Sequence changes in a minibinder against a CARDB domain-containing protein

Target, from a CARDB domain-containing protein of unclassified Diapherotrites: MPGLNIKTNLFPYRLKLRNREPIRLDFTIANNGVKPKLVSFSLELPPQLGLDKAGMNRVIRKKLPNKMAPGETVKFSYDIFPSKVVETGEYTALLNVSEHFGNYDYELENKNEQVTIRVED

Starting design, a 73-residue minibinder: SFDEFIEELAEELKKEIREEGGEYAEALEEFDESDQRLFLRFFKRRFGGQNLSDEEVRRIFREHFLLFLKSLQ

Computed backbone of the complex, before any changes:
């Protein structure tokens, strides 16, 4: 997706089952192009993880309220919680970032970023 | 083919817009080859599988093309 750059970070990189503390996913979307862009994103967690402690929510969808100006960067942060049944292993969160024109129904292009979440004892 | 048809529509509409001048002609100055590729891909994805007459495609293409140009501003 030319002109849009996505960066992700996990803090910490590992989710520990011993203490079951959530980890934080930070990501940025940067408009490195020369034109304003209408942007939306979705973040989807696998069934073993959640966006709250109860595990009721696994998906965030957000439409950015204003076009991203050339050179603009926006940052988002979400806590990722283990479910009661999660086991050790690697799990994949999907971050989809989409560019639109006119309104959010007219999608020009999208990009999926995979975020690997390691769950350990 | 549908691809050739909408490519021709884009060239025809750009010529018409340049001749008329105004806000859309100004937006067209920022419209590059990458923009056209993205828009034509969107248009084909959205309308290419439908059983539309050439006249309907022309009307819908113009409508969406102008909206796309306006979005560049």
């Amino acid at each position: 997706m030319p002109g849009l750059n996505i960066k992700t970070n996990l803090f910490p990189y590992r989710l520990k089952l011993r203490n079951r503390e959530p980890i934080r996913l930070d990501f940025t979307i940067a408009n490195n192009g020369v034109k304003p862009k209408l942007v939306s994103f979705s973040l989807e967690l696998p069934p073993q993880l959640g966006l709250d402690k109860a595990g009721m929510n696994r998906v965030i969808r957000k439409k950015l309220p204003n076009k991203m100006a050339p050179g603009e960067t926006v940052k988002f942060s979400y806590d990722i919680f283990p479910s009661k049944v999660v086991e050790t292993g690697e799990y994949t969160a999907l971050l989809n970032v989409s560019e639109h024109f006119g309104n959010y129904d007219y999608e020009l292009e999208n990009k999926n970023e995979q975020v690997t979440i390691r769950v350990e004892d | 083919s549908f691809d050739e048809f909408i490519e021709e529509l884009a060239e025809e509409l750009k010529k018409e817009i340049r001749e008329e001048g105004g806000e859309y002609a100004e937006a067209l100055e920022e419209f590059d080859e990458s923009d056209q590729r993205l828009f034509l891909r969107f248009f084909k994805r959205r309308f290419g599988g439908q059983n539309l007459s050439d006249e309907e495609v022309r009307r819908i293409f113009r409508e969406h093309f102008l909206l796309f140009l306006k979005s560049l501003q």

The site comprised a loop and adjoining strand of the target, from Phe101 to Glu109, together with Lys35 and Lys67 in other loops. It offered aromatic and aliphatic side chains, charged groups and exposed backbone, and the binder met it mainly with helices 3 and 4. All structures, and the effect of each swap, were computed rather than measured. Each step altered the best design so far, called the working design, and was judged against it.

The first swap, D35Y, replaced a helix 3 aspartate that formed a salt bridge with target Lys35. Compared with the working design, it produced far looser predicted binding. The tyrosine only grazed Lys35. Binder Asp32 lost its salt bridge to that lysine, binder Glu30 traded its backbone hydrogen bond to it for a salt bridge, and binder Ser71 lost its backbone hydrogen bond to target Lys67. Removing a well-placed negative charge probably unsettled the surrounding polar network.

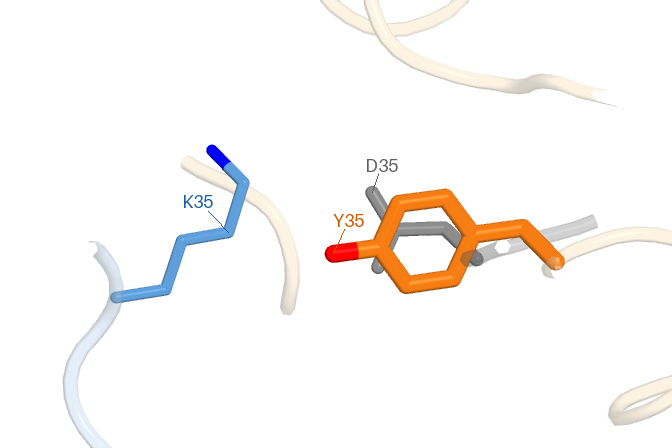
D35Y beside target Lys35, with the old side chain in gray, the new one in orange and the target in blue. In every panel, a dashed line is a polar contact in that particular model; the discussion ignores those that don't recur across predictions.

S34N changed a helix 3 serine that had no consistent contact with the target. Carrying it, the modelled complex appeared more stable, and the swap entered the working design. Asn34 made no lasting contact either, so its contacts did not explain the gain.

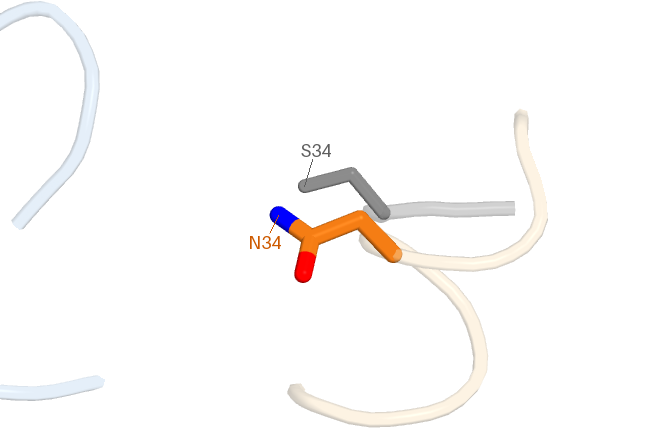
The S34N swap in the binder.

R46H replaced a helix 3 arginine that lay against target Tyr106 and hydrogen-bonded to the backbone of target Asp105. When it was introduced, the predicted complex was weaker, and Arg46 stayed. Histidine kept the Tyr106 contact but not the hydrogen bond, probably for lack of reach.

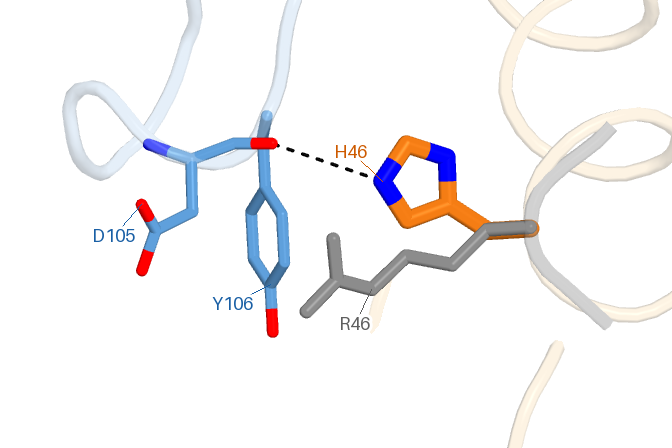
R46H with target Asp105 and Tyr106.

In helix 4, F68E replaced a phenylalanine that rested on target Phe101 and Leu108. The swap produced far looser predicted binding than the working design and was dropped. The variant could not be placed reliably on the target. A carboxylate is costly to bury and was presumably a poor match for these nonpolar side chains.

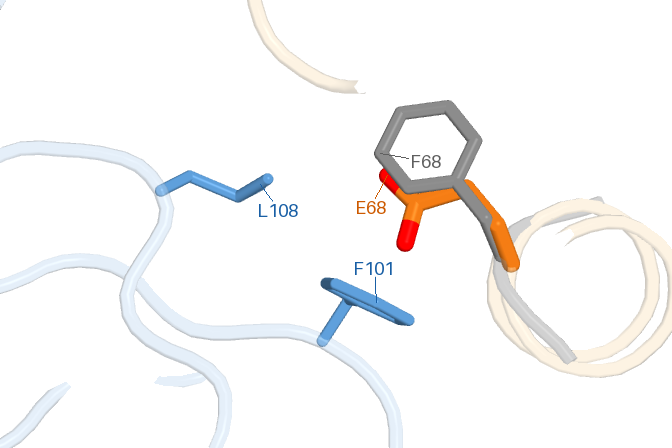
F68E laid onto the earlier design's pose, with target Phe101 and Leu108.

L67I altered a helix 4 leucine that touched target Phe101, Gly102 and Tyr106. The modelled complex appeared about as stable as before, and Leu67 was retained. Isoleucine reached only Phe101, which suggested that this position's other contacts were dispensable.

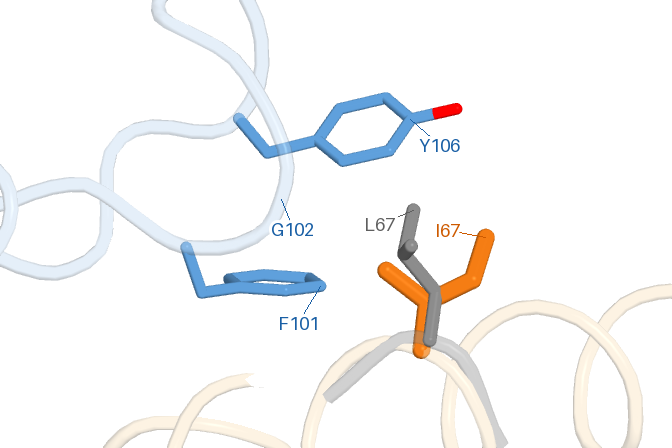
L67I with target Phe101, Gly102 and Tyr106.

F42Y added a hydroxyl to a helix 3 ring that sat against target Phe101 and Tyr106. With it, the predicted complex was weaker, so Phe42 stayed. The tyrosine kept Phe101 but left Tyr106 for target Glu107 and Leu108. Binder Arg45 gained a hydrogen bond to the backbone of Leu108, while binder Arg41 and Arg46 lost their bonds to the target backbone and binder Leu38 parted from target Glu109. Accommodating the hydroxyl seemed to have shifted how helix 3 sat.

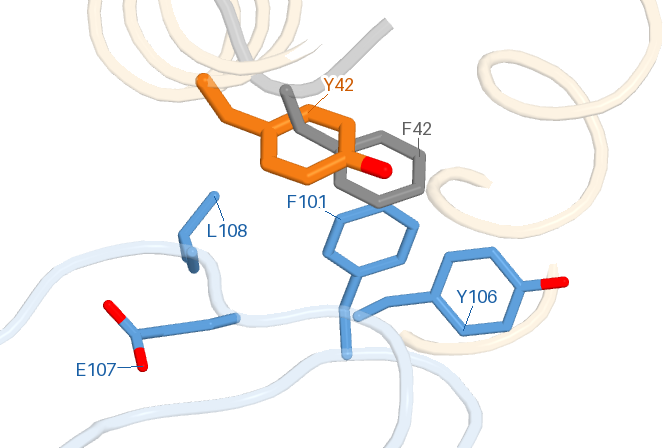
F42Y with target Phe101, Tyr106, Glu107 and Leu108.

R45S replaced a helix 3 arginine that donated a hydrogen bond to the backbone of target Glu107. Against the working design, it produced roughly equivalent predicted binding and was not adopted. Serine made no persistent contact, so that bond apparently contributed little.

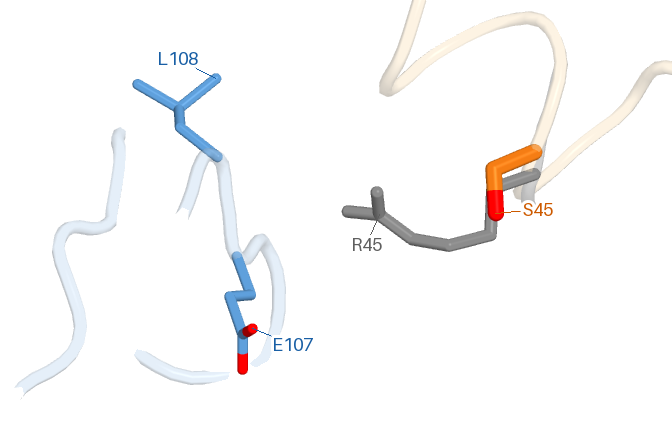
R45S with target Glu107 and Leu108.

F68I returned to the binder phenylalanine lying on target Phe101 and Leu108. Carrying isoleucine, the modelled complex appeared far less stable, and the swap was discarded. No dependable binding arrangement emerged. Taken with the glutamate result, this suggested that the position needed the size or flat shape of the ring as well as a nonpolar surface.

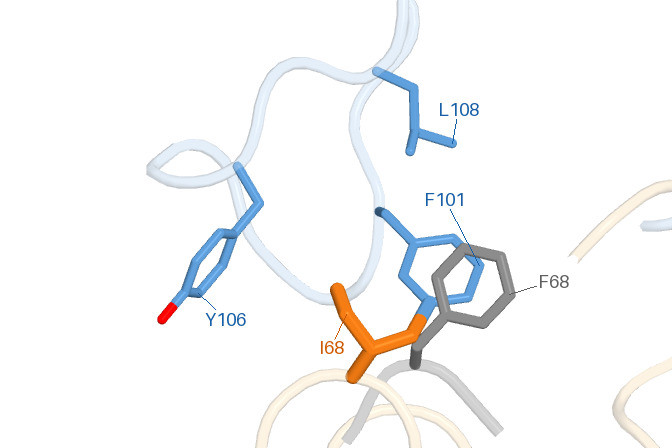
F68I with target Phe101, Tyr106 and Leu108.

F42L put leucine in place of the helix 3 ring that contacted target Phe101 and Tyr106. When it was introduced, the predicted complex was far weaker, and Phe42 again stayed. The variant's position on the target was uncertain. Since tyrosine had cost less, an aromatic ring probably mattered here, preferably one without a hydroxyl.

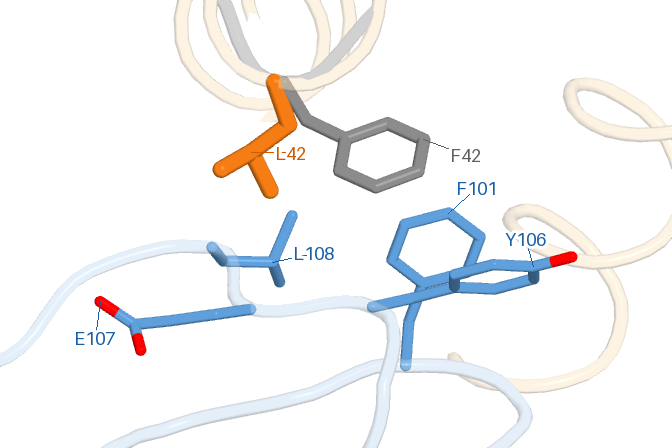
F42L laid onto the earlier design's pose, with target Phe101, Tyr106, Glu107 and Leu108.

In helix 2, E30P replaced a glutamate whose backbone hydrogen-bonded to target Lys35. Predicted binding was about equivalent to that of the working design, which kept Glu30. Proline preserved the bond and also leaned on the lysine. Because the bond came from the backbone, it apparently did not require an acidic side chain.

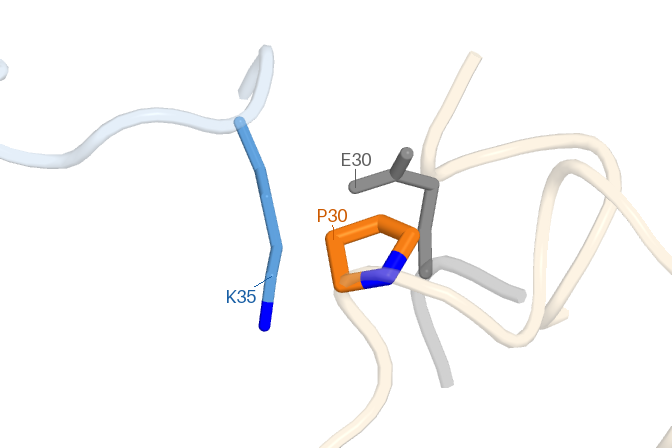
E30P with target Lys35.

L72F changed a helix 4 leucine that only brushed target Lys35 and Pro36. With phenylalanine, the modelled complex appeared more stable, and the swap joined S34N in the working design. The ring settled against Lys35. Binder Gln73 gained a backbone hydrogen bond to target Lys67, although binder Asp32 lost its salt bridge to Lys35. Much of a lysine side chain is hydrocarbon, and the larger ring probably covered it better.

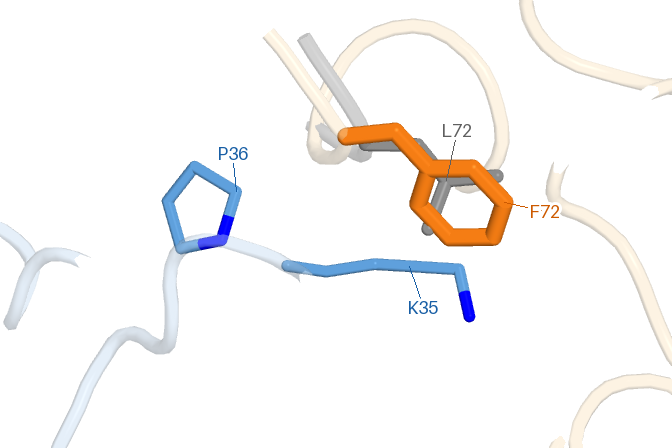
L72F with target Lys35 and Pro36.

F72R then exchanged that ring, resting on target Lys35, for arginine. Once it was introduced, the predicted complex was weaker, and Phe72 was kept. Arginine still lay against Lys35 and formed a salt bridge with target Glu99, while binder Ser71 gained a hydrogen bond to the backbone of target Gly102. However, the new positive charge sat close to target Lys35 and Lys37, and repulsion likely outweighed those gains.

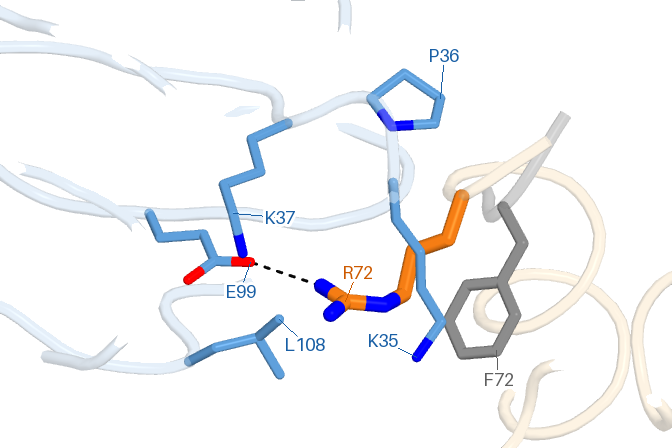
F72R with target Lys35, Pro36, Lys37, Glu99 and Leu108.

R41Y replaced a helix 3 arginine that hydrogen-bonded to the backbone of target Leu108 and formed a salt bridge with target Glu109. Relative to the working design, it produced far looser predicted binding and was rejected. The variant had no well-defined placement on the target. A neutral tyrosine presumably could not serve both the strand backbone and the carboxylate as arginine had.

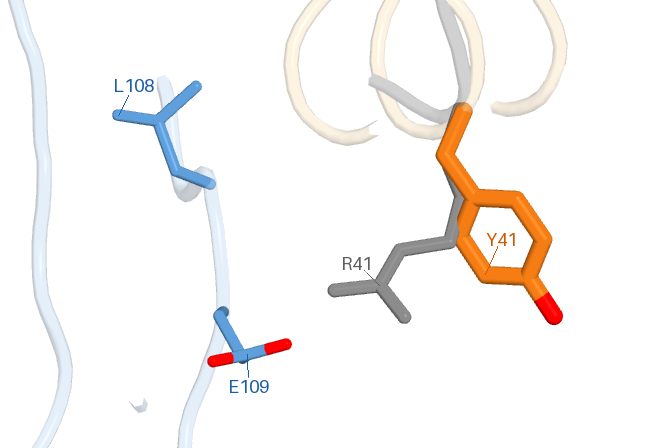
R41Y laid onto the earlier design's pose, with target Leu108 and Glu109.

In helix 1, D3S changed an aspartate with no regular target contact. The modelled complex appeared about as stable as with the working design, and Asp3 remained. Serine also stayed out of the interface, which likely accounted for the result.

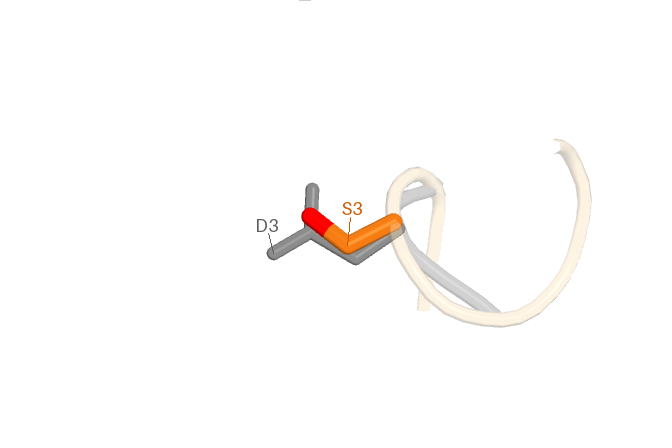
The D3S swap in the binder.

Q50K changed a loop glutamine that had no sustained contact with the target. With lysine introduced, the predicted complex was essentially no different, and the swap was not kept. The added charge found no steady partner on the target and so probably had little to offer.

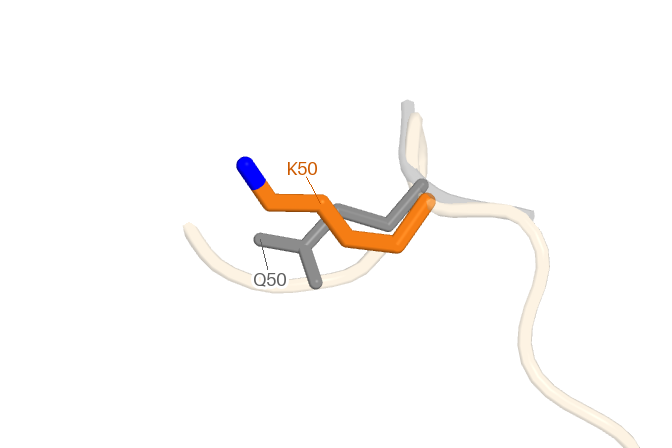
The Q50K swap in the binder.

L67I was tried again, now with Phe72 present, at the binder leucine touching target Phe101, Gly102 and Tyr106. It produced predicted binding about equivalent to the working design's, and Leu67 stayed. Isoleucine again contacted only Phe101, supporting the inference that either aliphatic shape could serve.

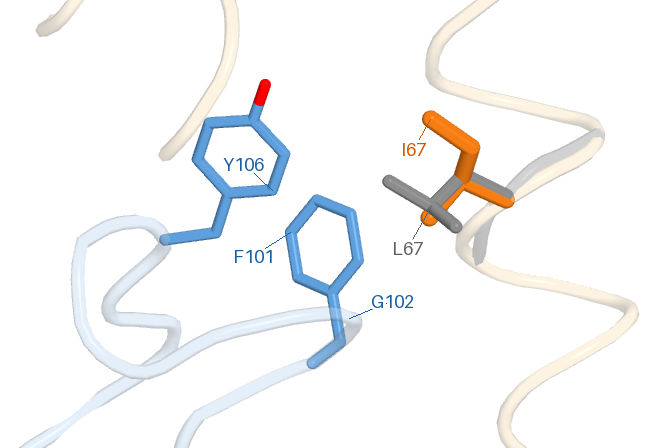
L67I alongside target Phe101, Gly102 and Tyr106.

Q73S altered the binder's C-terminal glutamine, whose backbone hydrogen-bonded to target Lys67. Carrying serine, the modelled complex appeared about equally stable, and Gln73 was retained. Serine made the same backbone bond, so the side chain probably mattered little.

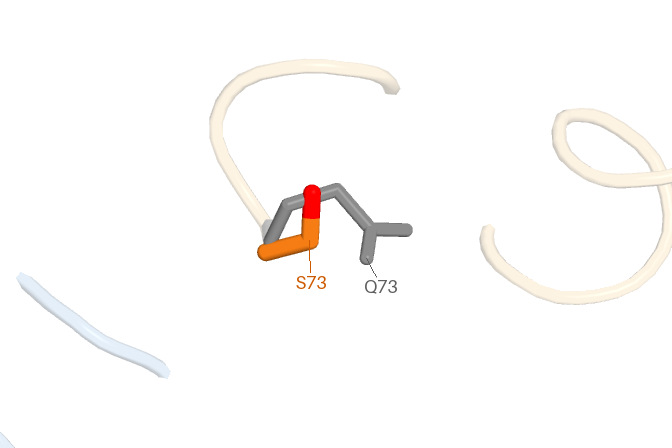
The Q73S swap in the binder.

E30L replaced the helix 2 glutamate, which by now lay against target Lys35 as well as bonding to it through the backbone. When leucine was introduced, the predicted complex was tighter, and the swap was kept. Leu30 made the same kinds of contact, so these alone did not explain the gain. Leucine may have suited the lysine's hydrocarbon stem better than polar glutamate or compact proline, although proline had been tried before Phe72 was present.

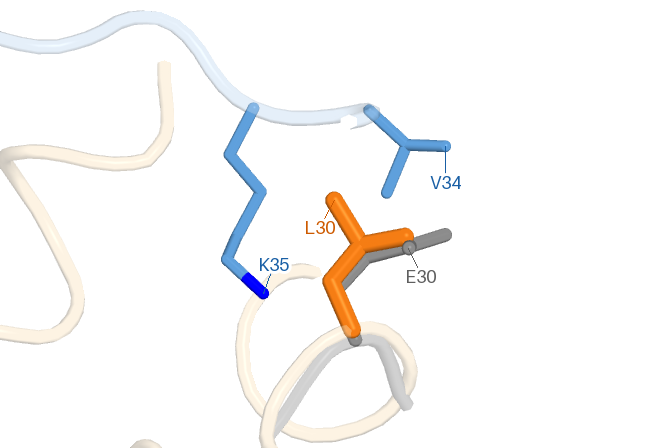
E30L with target Val34 and Lys35.

The best design overall carried S34N, L72F and E30L. It had a confidently modelled interface and was predicted to bind far better than the start.

Final design: SFDEFIEELAEELKKEIREEGGEYAEALELFDENDQRLFLRFFKRRFGGQNLSDEEVRRIFREHFLLFLKSFQ

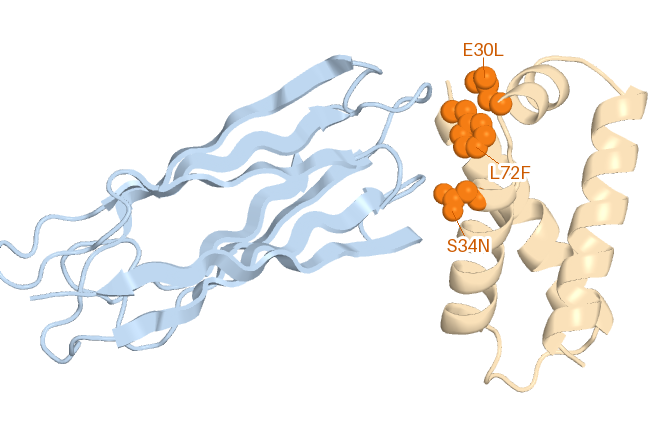
The whole final complex, with the target in pale blue, the binder in pale orange and the side chains that differ from the start as orange spheres.

Overall, the predictions favored an aromatic core against target Phe101, Tyr106 and Leu108, with phenylalanine at binder positions 42 and 68. Binder Phe39, His64 and Ser71 also touched this patch but were never varied. Around the core, the predictions favored aspartate at binder position 35 to pair with target Lys35, arginine at 41 for target Glu109 and the neighboring backbone, and arginine over histidine at 46, beside target Tyr106. They also favored nonpolar cover for Lys35 from binder Leu30 and Phe72 and, for no evident reason, asparagine at binder position 34. Binder positions 3, 45, 50, 67 and 73 tolerated the swaps tried. The changes to avoid, by these predictions, were removing the ring at binder position 42 or 68, adding a hydroxyl at 42, trading the charge at 35 or 41 for tyrosine, and placing a positive charge at 72, next to the target's lysines.